The target is a bacterial mRNA interferase: MVILQGDIYWLHLSEPKGSEPGYSHPVVIISNDSFNISNINTVSVVLLTSNQKWANIIGNVRLLKGEGNLPKSCIANITQITTINKSELGEKIGKLSNSKIEEIIAGINFYIKRRII

The starting binder is an antibody Fv: VH: QVQLLESGGKLVKPGGSLRLSCAASGFIFSGSDFIWIRQAPGKGLEWISYIDYFTGLAIYADSLMGRFTISRDNAKNSLYLQMNSLRTEDTAVYYCARERDDWLEFFSDEGPFLHWGQGTLVTVSS VL: DIVMTQSPLSLPVTPGEPASISCRSSQSLLDSDDDNYLEWYLQKPGQSPQLLIYLASNRFSGVPDRFSGSGSGTDFTLKISRVEAEDAGVYYCMQDLQFPLTFGGGTKVEIK

This is the structural model for those sequences.
Amino acid sequence: MVILQGDIYWLHLSEPKGSEPGYSHPVVIISNDSFNISNINTVSVVLLTSNQKWANIIGNVRLLKGEGNLPKSCIANITQITTINKSELGEKIGKLSNSKIEEIIAGINFYIKRRII
Amino acid sequence: QVQLLESGGKLVKPGGSLRLSCAASGFIFSGSDFIWIRQAPGKGLEWISYIDYFTGLAIYADSLMGRFTISRDNAKNSLYLQMNSLRTEDTAVYYCARERDDWLEFFSDEGPFLHWGQGTLVTVSS
Amino acid sequence: DIVMTQSPLSLPVTPGEPASISCRSSQSLLDSDDDNYLEWYLQKPGQSPQLLIYLASNRFSGVPDRFSGSGSGTDFTLKISRVEAEDAGVYYCMQDLQFPLTFGGGTKVEIK
Repeated sequence: MVILQGDIYWLHLSEPKGSEPGYSHPVVIISNDSFNISNINTVSVVLLTSNQKWANIIGNVRLLKGEGNLPKSCIANITQITTINKSELGEKIGKLSNSKIEEIIAGINFYIKRRII
Repeated sequence: QVQLLESGGKLVKPGGSLRLSCAASGFIFSGSDFIWIRQAPGKGLEWISYIDYFTGLAIYADSLMGRFTISRDNAKNSLYLQMNSLRTEDTAVYYCARERDDWLEFFSDEGPFLHWGQGTLVTVSS
Repeated sequence: DIVMTQSPLSLPVTPGEPASISCRSSQSLLDSDDDNYLEWYLQKPGQSPQLLIYLASNRFSGVPDRFSGSGSGTDFTLKISRVEAEDAGVYYCMQDLQFPLTFGGGTKVEIK
């Protein structure tokens, strides 16, 4: 399985348990492809939330329904960056345009950039 | 069945501290976002804080002025509200609420909505 | 902050009669998919609020057909086609579009 920057996946959060359903959450791959195609077991991701309350956070990126095959409009929440095992990824949803990938990276840079108050 | 049960509300003097708990059952706690909402006696509803499931990022109402801290313990299926520097205007019933993850079984036609606990009374008085 | 304004503040109603509650927001509650992030809650005496309507017009599971929500953008209405005694309480609208979450001031429905 080839995992590339800008790919959108379902992230497995829990397995089905008895009568309880498992659930997954969409994420976009933000780690660059030199690391993604390597033997490193992990990738770094940003959560895609349909919770519109996150739209007003500076640096967050709006994504429309249908972009990258997304089933709902959502927001790349640049404050929710995490590193996960590649084995936690489920089905690929699609891939973002290069301009959206760059927009997300710019938002992340804004978030982590050192600032002197 | 979704259940949320708040506890820890009691009488506290101004300037004091108190920790509220919210025990959850009937749903996947670790995949849910949570909020605290309060209601002063005879008054309306006021949102006070939010915590997300993924990174534990917290957001607070400006009126709290940094005095409250929301936290979660996924191993215990429990949500907490640490309240410091309490004032008489903090007197209220405090509700925890689950915000349904709208990606959970995303083929559902139900949108996001809150599930509320029963509430716990905090009284701040001399 | 989105300000939510409800009217009336108090609504005495004869059993069997219709009731209508208005909620206005200071900003549009539409998202990019044209969903209105407006909920209606009923708080019966001594109870926590319970969900009636979500996304402006969708009845929550188990809510009687006599409750309906309508409106879009900034103007929303909750209607009760025939008020029953068990409908007494305080009704709140709430927006779930952006932080901070904000509630209307409430409408107390009293059965005469």

Binder residues are marked HC (heavy chain) or LC (light chain) and numbered sequentially along each chain; unmarked residues belong to the target. The site spans strands (W10, L11, L13, Y23, H25, L47, T82), a helix (Q52, K53, W54) and loops (including P71, S73 and Q80). All structures and outcomes here come from computation, not from an assay. Each step is compared with the working design, the best so far.

Step 1. HC D52 hydrogen-bonds to Q80, and LC D33 to the side chain and backbone of S73. What do HC D52N and LC D33I do together?

Prediction: The pair is predicted to be deleterious. The model cannot place this variant with confidence, so its contacts are unknown. Isoleucine cannot make aspartate's side-chain hydrogen bonds, but either replacement could be responsible.

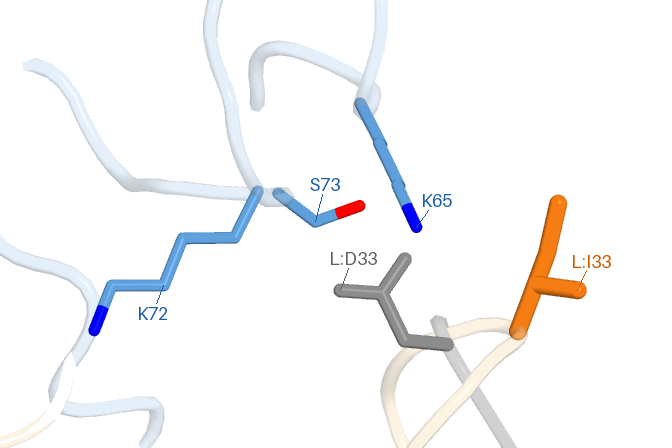
LC D33I near K65, K72 and S73, with the old side chain gray, the new one orange and target residues blue. Throughout, dashed lines are the polar contacts of just the one model drawn; the discussion ignores those that don't recur across predictions.

Step 2. LC S32 hydrogen-bonds to S73. How does the longer side chain of LC S32Q fare?

Prediction: The modelled effect is neutral, and the starting design stays. Glutamine leaves S73, hydrogen-bonds to Q52 and rests against R62, apparently trading one polar contact for another of similar worth.

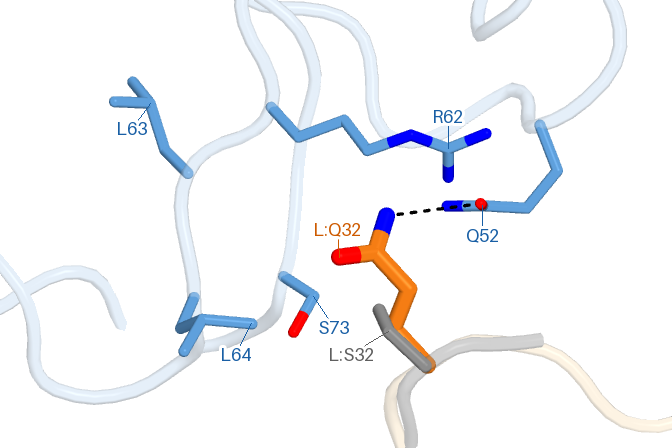
LC S32Q with Q52, R62 and S73.

Step 3. LC D96 forms a salt bridge with K53. What follows when LC D96N removes its charge?

Prediction: This replacement is predicted to be beneficial and enters the working design. Asparagine hydrogen-bonds to K53 and packs against it. Elsewhere, HC Y50 gains contact with K53, HC E99 with N51 and HC W103 with T49. Since HC E99 already pairs with K53, a neutral partner may suit the lysine better than another acid that is costly to bury.

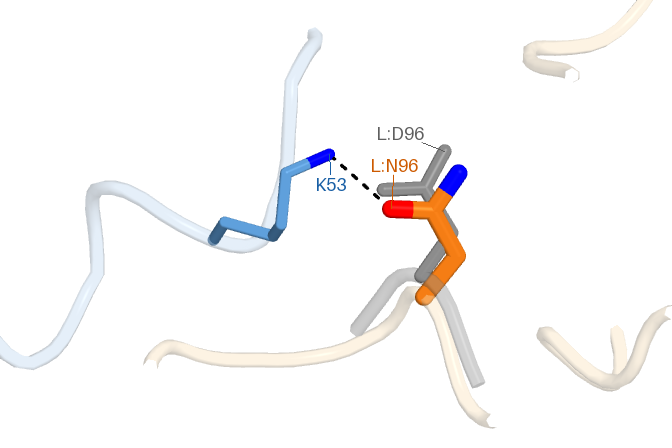
LC D96N beside K53.

Step 4. HC T55 lies against Q80, while HC F106 has no steady target contact in the current model. What comes of enlarging both, with HC T55L and HC F106W?

Prediction: Together they are predicted to be neutral, and neither is kept. Leucine still lies against Q80 and tryptophan finds no steady partner, so the extra bulk seems to add little.

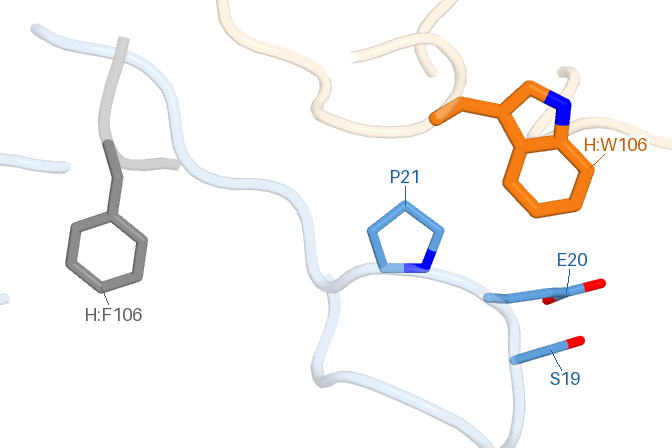
HC F106W near S19, E20 and P21, with the old binder laid onto the new pose.

Step 5. HC Y53 touches L13 and H25 and hydrogen-bonds to the latter. HC T55 touches Q80, and HC L104 meets P21 and Y23. What is the effect of HC Y53F, HC T55L and HC L104R?

Prediction: The set is predicted to be strongly beneficial, and all three are carried forward. HC F53 gives up the hydrogen bond but packs against L13, Y23, H25 and L47. HC L55 stays on Q80, and HC R104 keeps Y23 while losing P21. A ring without a hydroxyl plausibly suits the leucine-rich strand surface, though this step cannot divide the credit.

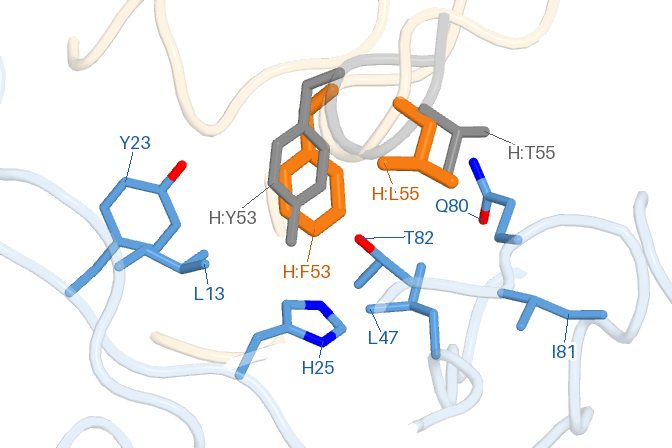
HC Y53F and HC T55L with L13, Y23, H25, L47 and Q80.

Step 6. HC F54 covers L11, L13, L47, Q80 and T82. LC S32 hydrogen-bonds to S73, and LC Q98 to N56. How do HC F54L, LC S32Y and LC Q98R fare?

Prediction: A strongly deleterious effect is predicted, so the working design stands. HC L54 retains only L47, LC Y32 leaves S73 for R62, and LC R98 keeps the bond to N56. Reduced hydrophobic packing is a likely cause, although the replacements are not separated here.

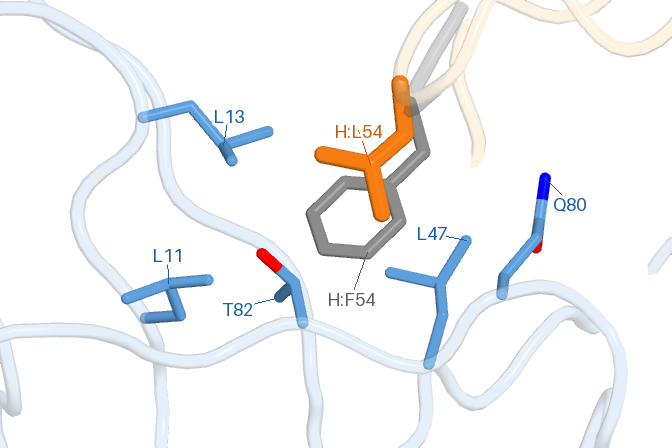
HC F54L with L11, L13, L47, Q80 and T82.

Step 7. LC L97 shares a backbone-to-backbone hydrogen bond with K53. Does LC L97Q matter?

Prediction: It is predicted to be neutral and is not adopted. The bond persists, as expected of a contact that does not use the side chain.

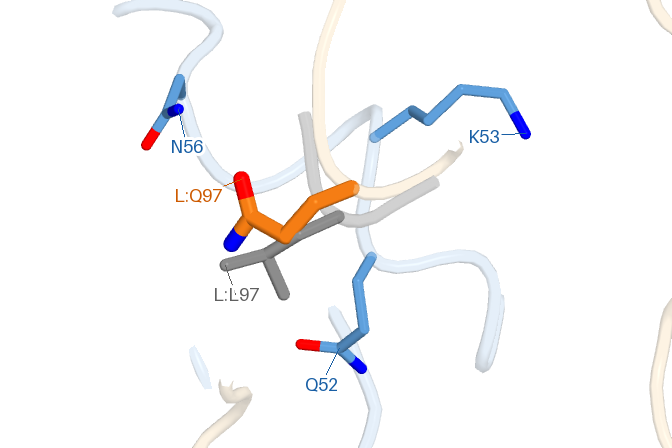
LC L97Q near Q52, K53 and N56.

Step 8. HC F53 contacts L13, Y23, H25 and L47, HC L57 contacts W54 and Q80, and HC E110 has no steady partner on the target. What happens with HC F53Y, HC L57I and HC E110D?

Prediction: The combination is predicted to be deleterious and is dropped. Tyrosine regains the hydrogen bond to H25 but loses Y23 and L47. HC I57 keeps the same partners and HC D110 still has none, which makes HC F53Y the likeliest cause.

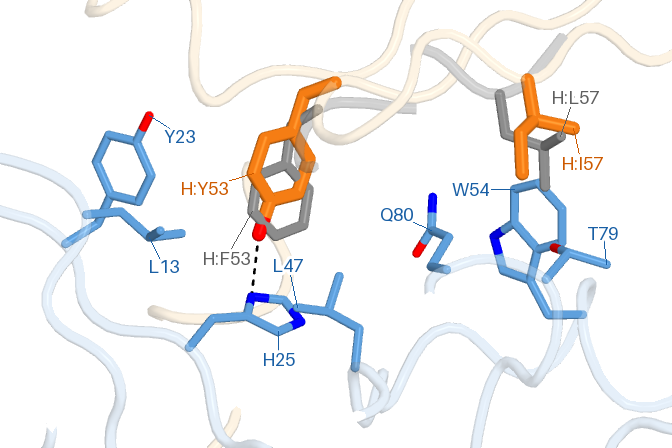
HC F53Y and HC L57I with L13, Y23, H25, L47, W54 and Q80.

Step 9. HC F53 has those same contacts, LC Y37 rests on Q52, and LC A56 makes no steady target contact. What about HC F53Y with LC Y37N and LC A56G?

Prediction: The computed outcome is deleterious, leaving the working design unchanged. Tyrosine again bonds to H25 while losing Y23 and L47. LC N37 loses Q52, LC G56 gains no partner, and HC F106 comes away from W10. Several of these losses could contribute.

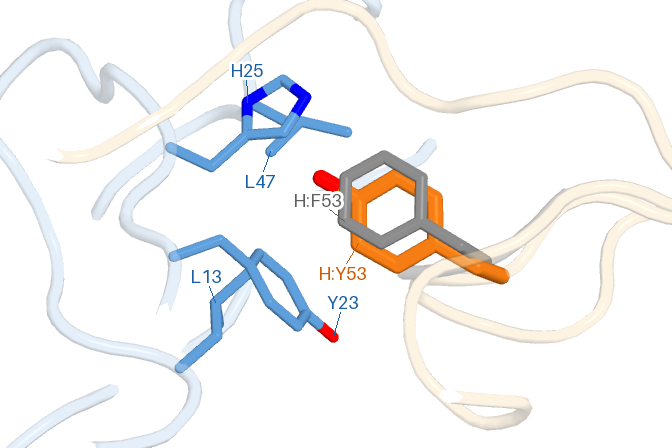
HC F53Y with L13, Y23, H25 and L47.

Step 10. HC F54 spans L11, L13, L47, Q80 and T82. What does HC F54L do alone?

Prediction: On its own it is predicted to be strongly deleterious, and phenylalanine stays. Leucine again reaches only L47, while HC F106 shifts from W10 to S50. This replacement could suffice to explain step 6: the patch seems to need a broad ring, not merely a hydrophobic side chain.

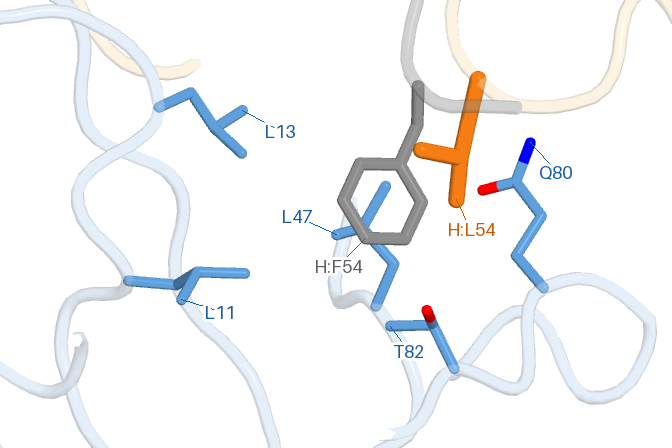
HC F54L against L11, L13, L47, Q80 and T82.

Step 11. HC S30 has no steady target contact, and HC F106 now packs against W10 and P71. What do HC S30G and HC F106W bring?

Prediction: The pair is predicted to be beneficial, and both join the working design. The HC G30 backbone hydrogen-bonds to Y23, although HC F53 loses that residue. HC W106 covers W10, P26, L70 and P71. Glycine may let its loop approach more closely, and the larger ring may fill a hydrophobic patch that it did not reach in step 4. Neither replacement is tested alone.

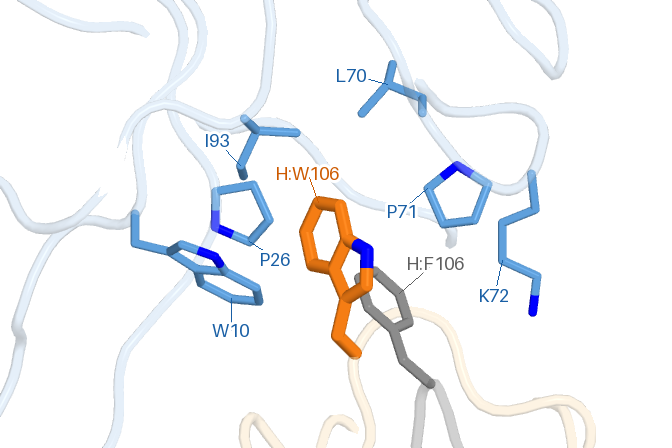
HC F106W with W10, P26, L70 and P71.

Step 12. HC F53 now touches L13, H25 and L47. What is the result of HC F53Y by itself?

Prediction: The added hydroxyl is predicted to be strongly deleterious and is not kept. Tyrosine hydrogen-bonds to H25 and touches L13 and Y23, but loses L47, as in steps 8 and 9. Accommodating the hydroxyl probably holds the ring away from L47, at a cost the hydrogen bond does not repay.

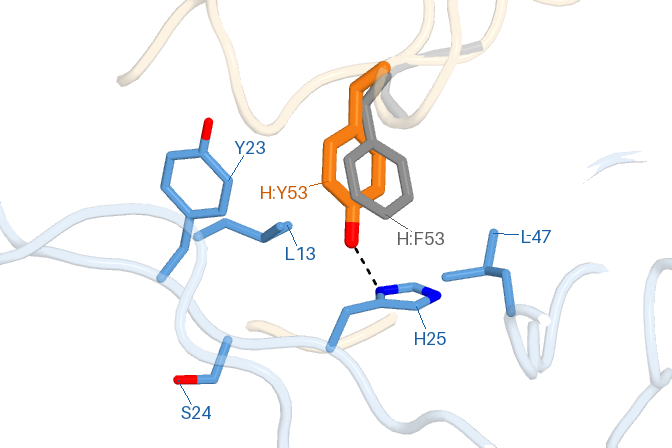
HC F53Y among L13, Y23, H25 and L47.

Step 13. With HC F53 still on L13, H25 and L47, how does the smaller, nonpolar HC F53L compare?

Prediction: The model finds it deleterious, so phenylalanine remains. Leucine holds only H25. Both alternatives at this position lose L47, suggesting that phenylalanine has the reach and the nonpolar tip this surface needs.

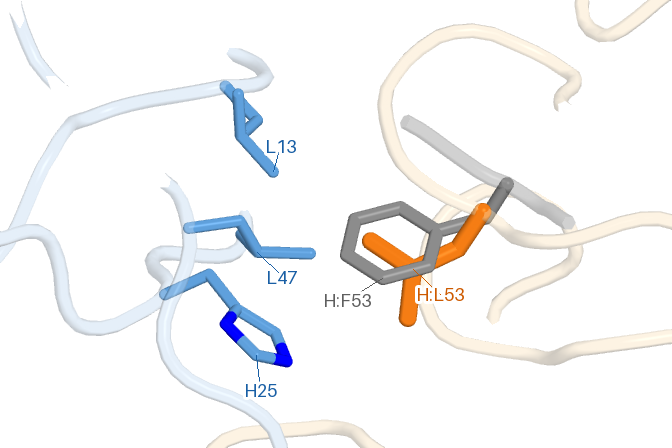
HC F53L with L13, H25 and L47.

Step 14. HC L57 lies against W54, and LC A56 has no steady target contact. What do HC L57I and LC A56G change?

Prediction: Their predicted effect is neutral, and neither is retained. Isoleucine keeps W54 and adds T79 and Q80, while glycine gains no partner. The extra contacts bring no evident benefit, so either branched side chain appears adequate.

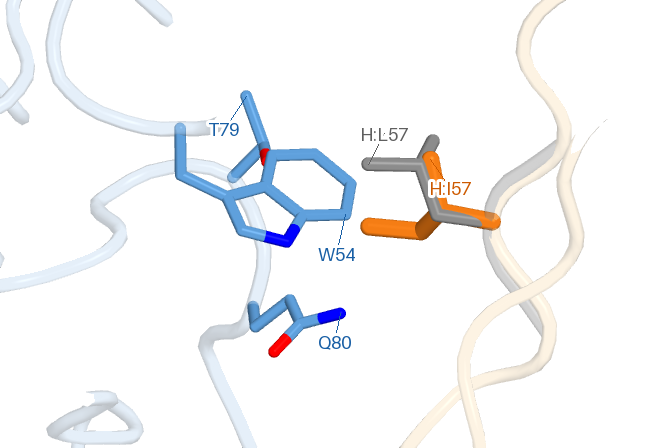
HC L57I with W54, T79 and Q80.

Step 15. LC L101 packs against K53. What does shortening it with LC L101V do?

Prediction: Valine is predicted to be neutral, and leucine stays. The K53 contact survives. Elsewhere, hydrogen bonds form to W54 and S50 while those to N51 and N56 disappear, changes that may roughly cancel.

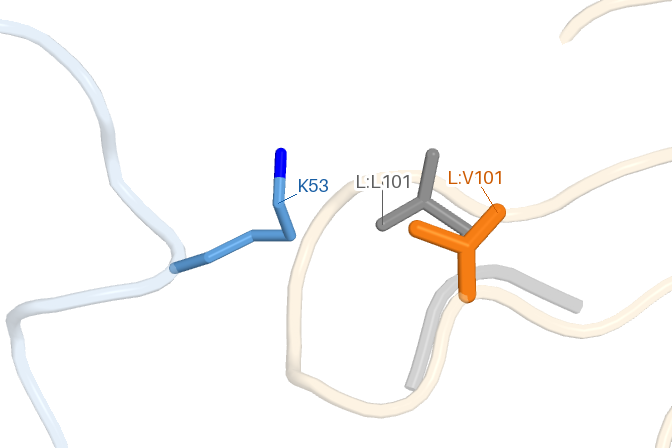
LC L101V beside K53.

The best design is the one from step 11, carrying HC S30G, HC Y53F, HC T55L, HC L104R, HC F106W and LC D96N. It is predicted to be much better than the start, with moderate confidence in the modelled interface.

Its sequence is: VH: QVQLLESGGKLVKPGGSLRLSCAASGFIFGGSDFIWIRQAPGKGLEWISYIDFFLGLAIYADSLMGRFTISRDNAKNSLYLQMNSLRTEDTAVYYCARERDDWREWFSDEGPFLHWGQGTLVTVSS VL: DIVMTQSPLSLPVTPGEPASISCRSSQSLLDSDDDNYLEWYLQKPGQSPQLLIYLASNRFSGVPDRFSGSGSGTDFTLKISRVEAEDAGVYYCMQNLQFPLTFGGGTKVEIK

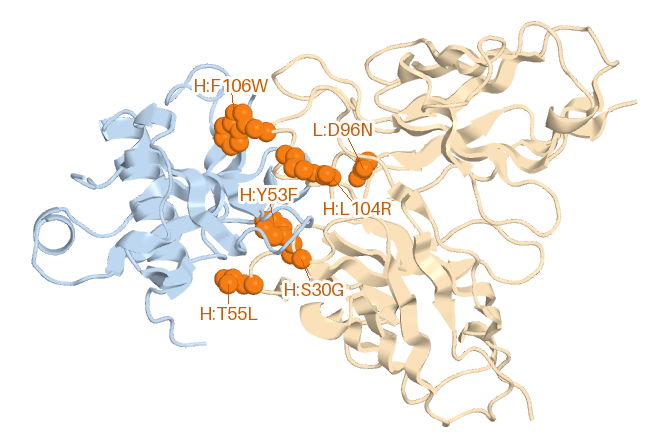
The final complex, with the target pale blue, the binder pale orange and side chains that differ from the start as orange spheres.

Above all, the predictions favor phenylalanine at both HC F53 and HC F54, covering the strand surface around L11, L13, H25 and L47. Around K53, they favor the neutral amide of LC N96 alongside the salt bridge from HC E99. Tryptophan at HC W106, against W10, P26, L70 and P71, and glycine at HC G30, beside Y23, are supported only as a pair. HC L55 and HC R104 are retained without evidence of individual benefit.

LC S32, LC L97, LC L101 and HC L57 tolerate some variation in the models. The predictions argue against shrinking either phenylalanine to leucine, adding a hydroxyl to HC F53 even for a hydrogen bond, or replacing HC D52 and LC D33 together, whose polar side chains meet Q80 and S73.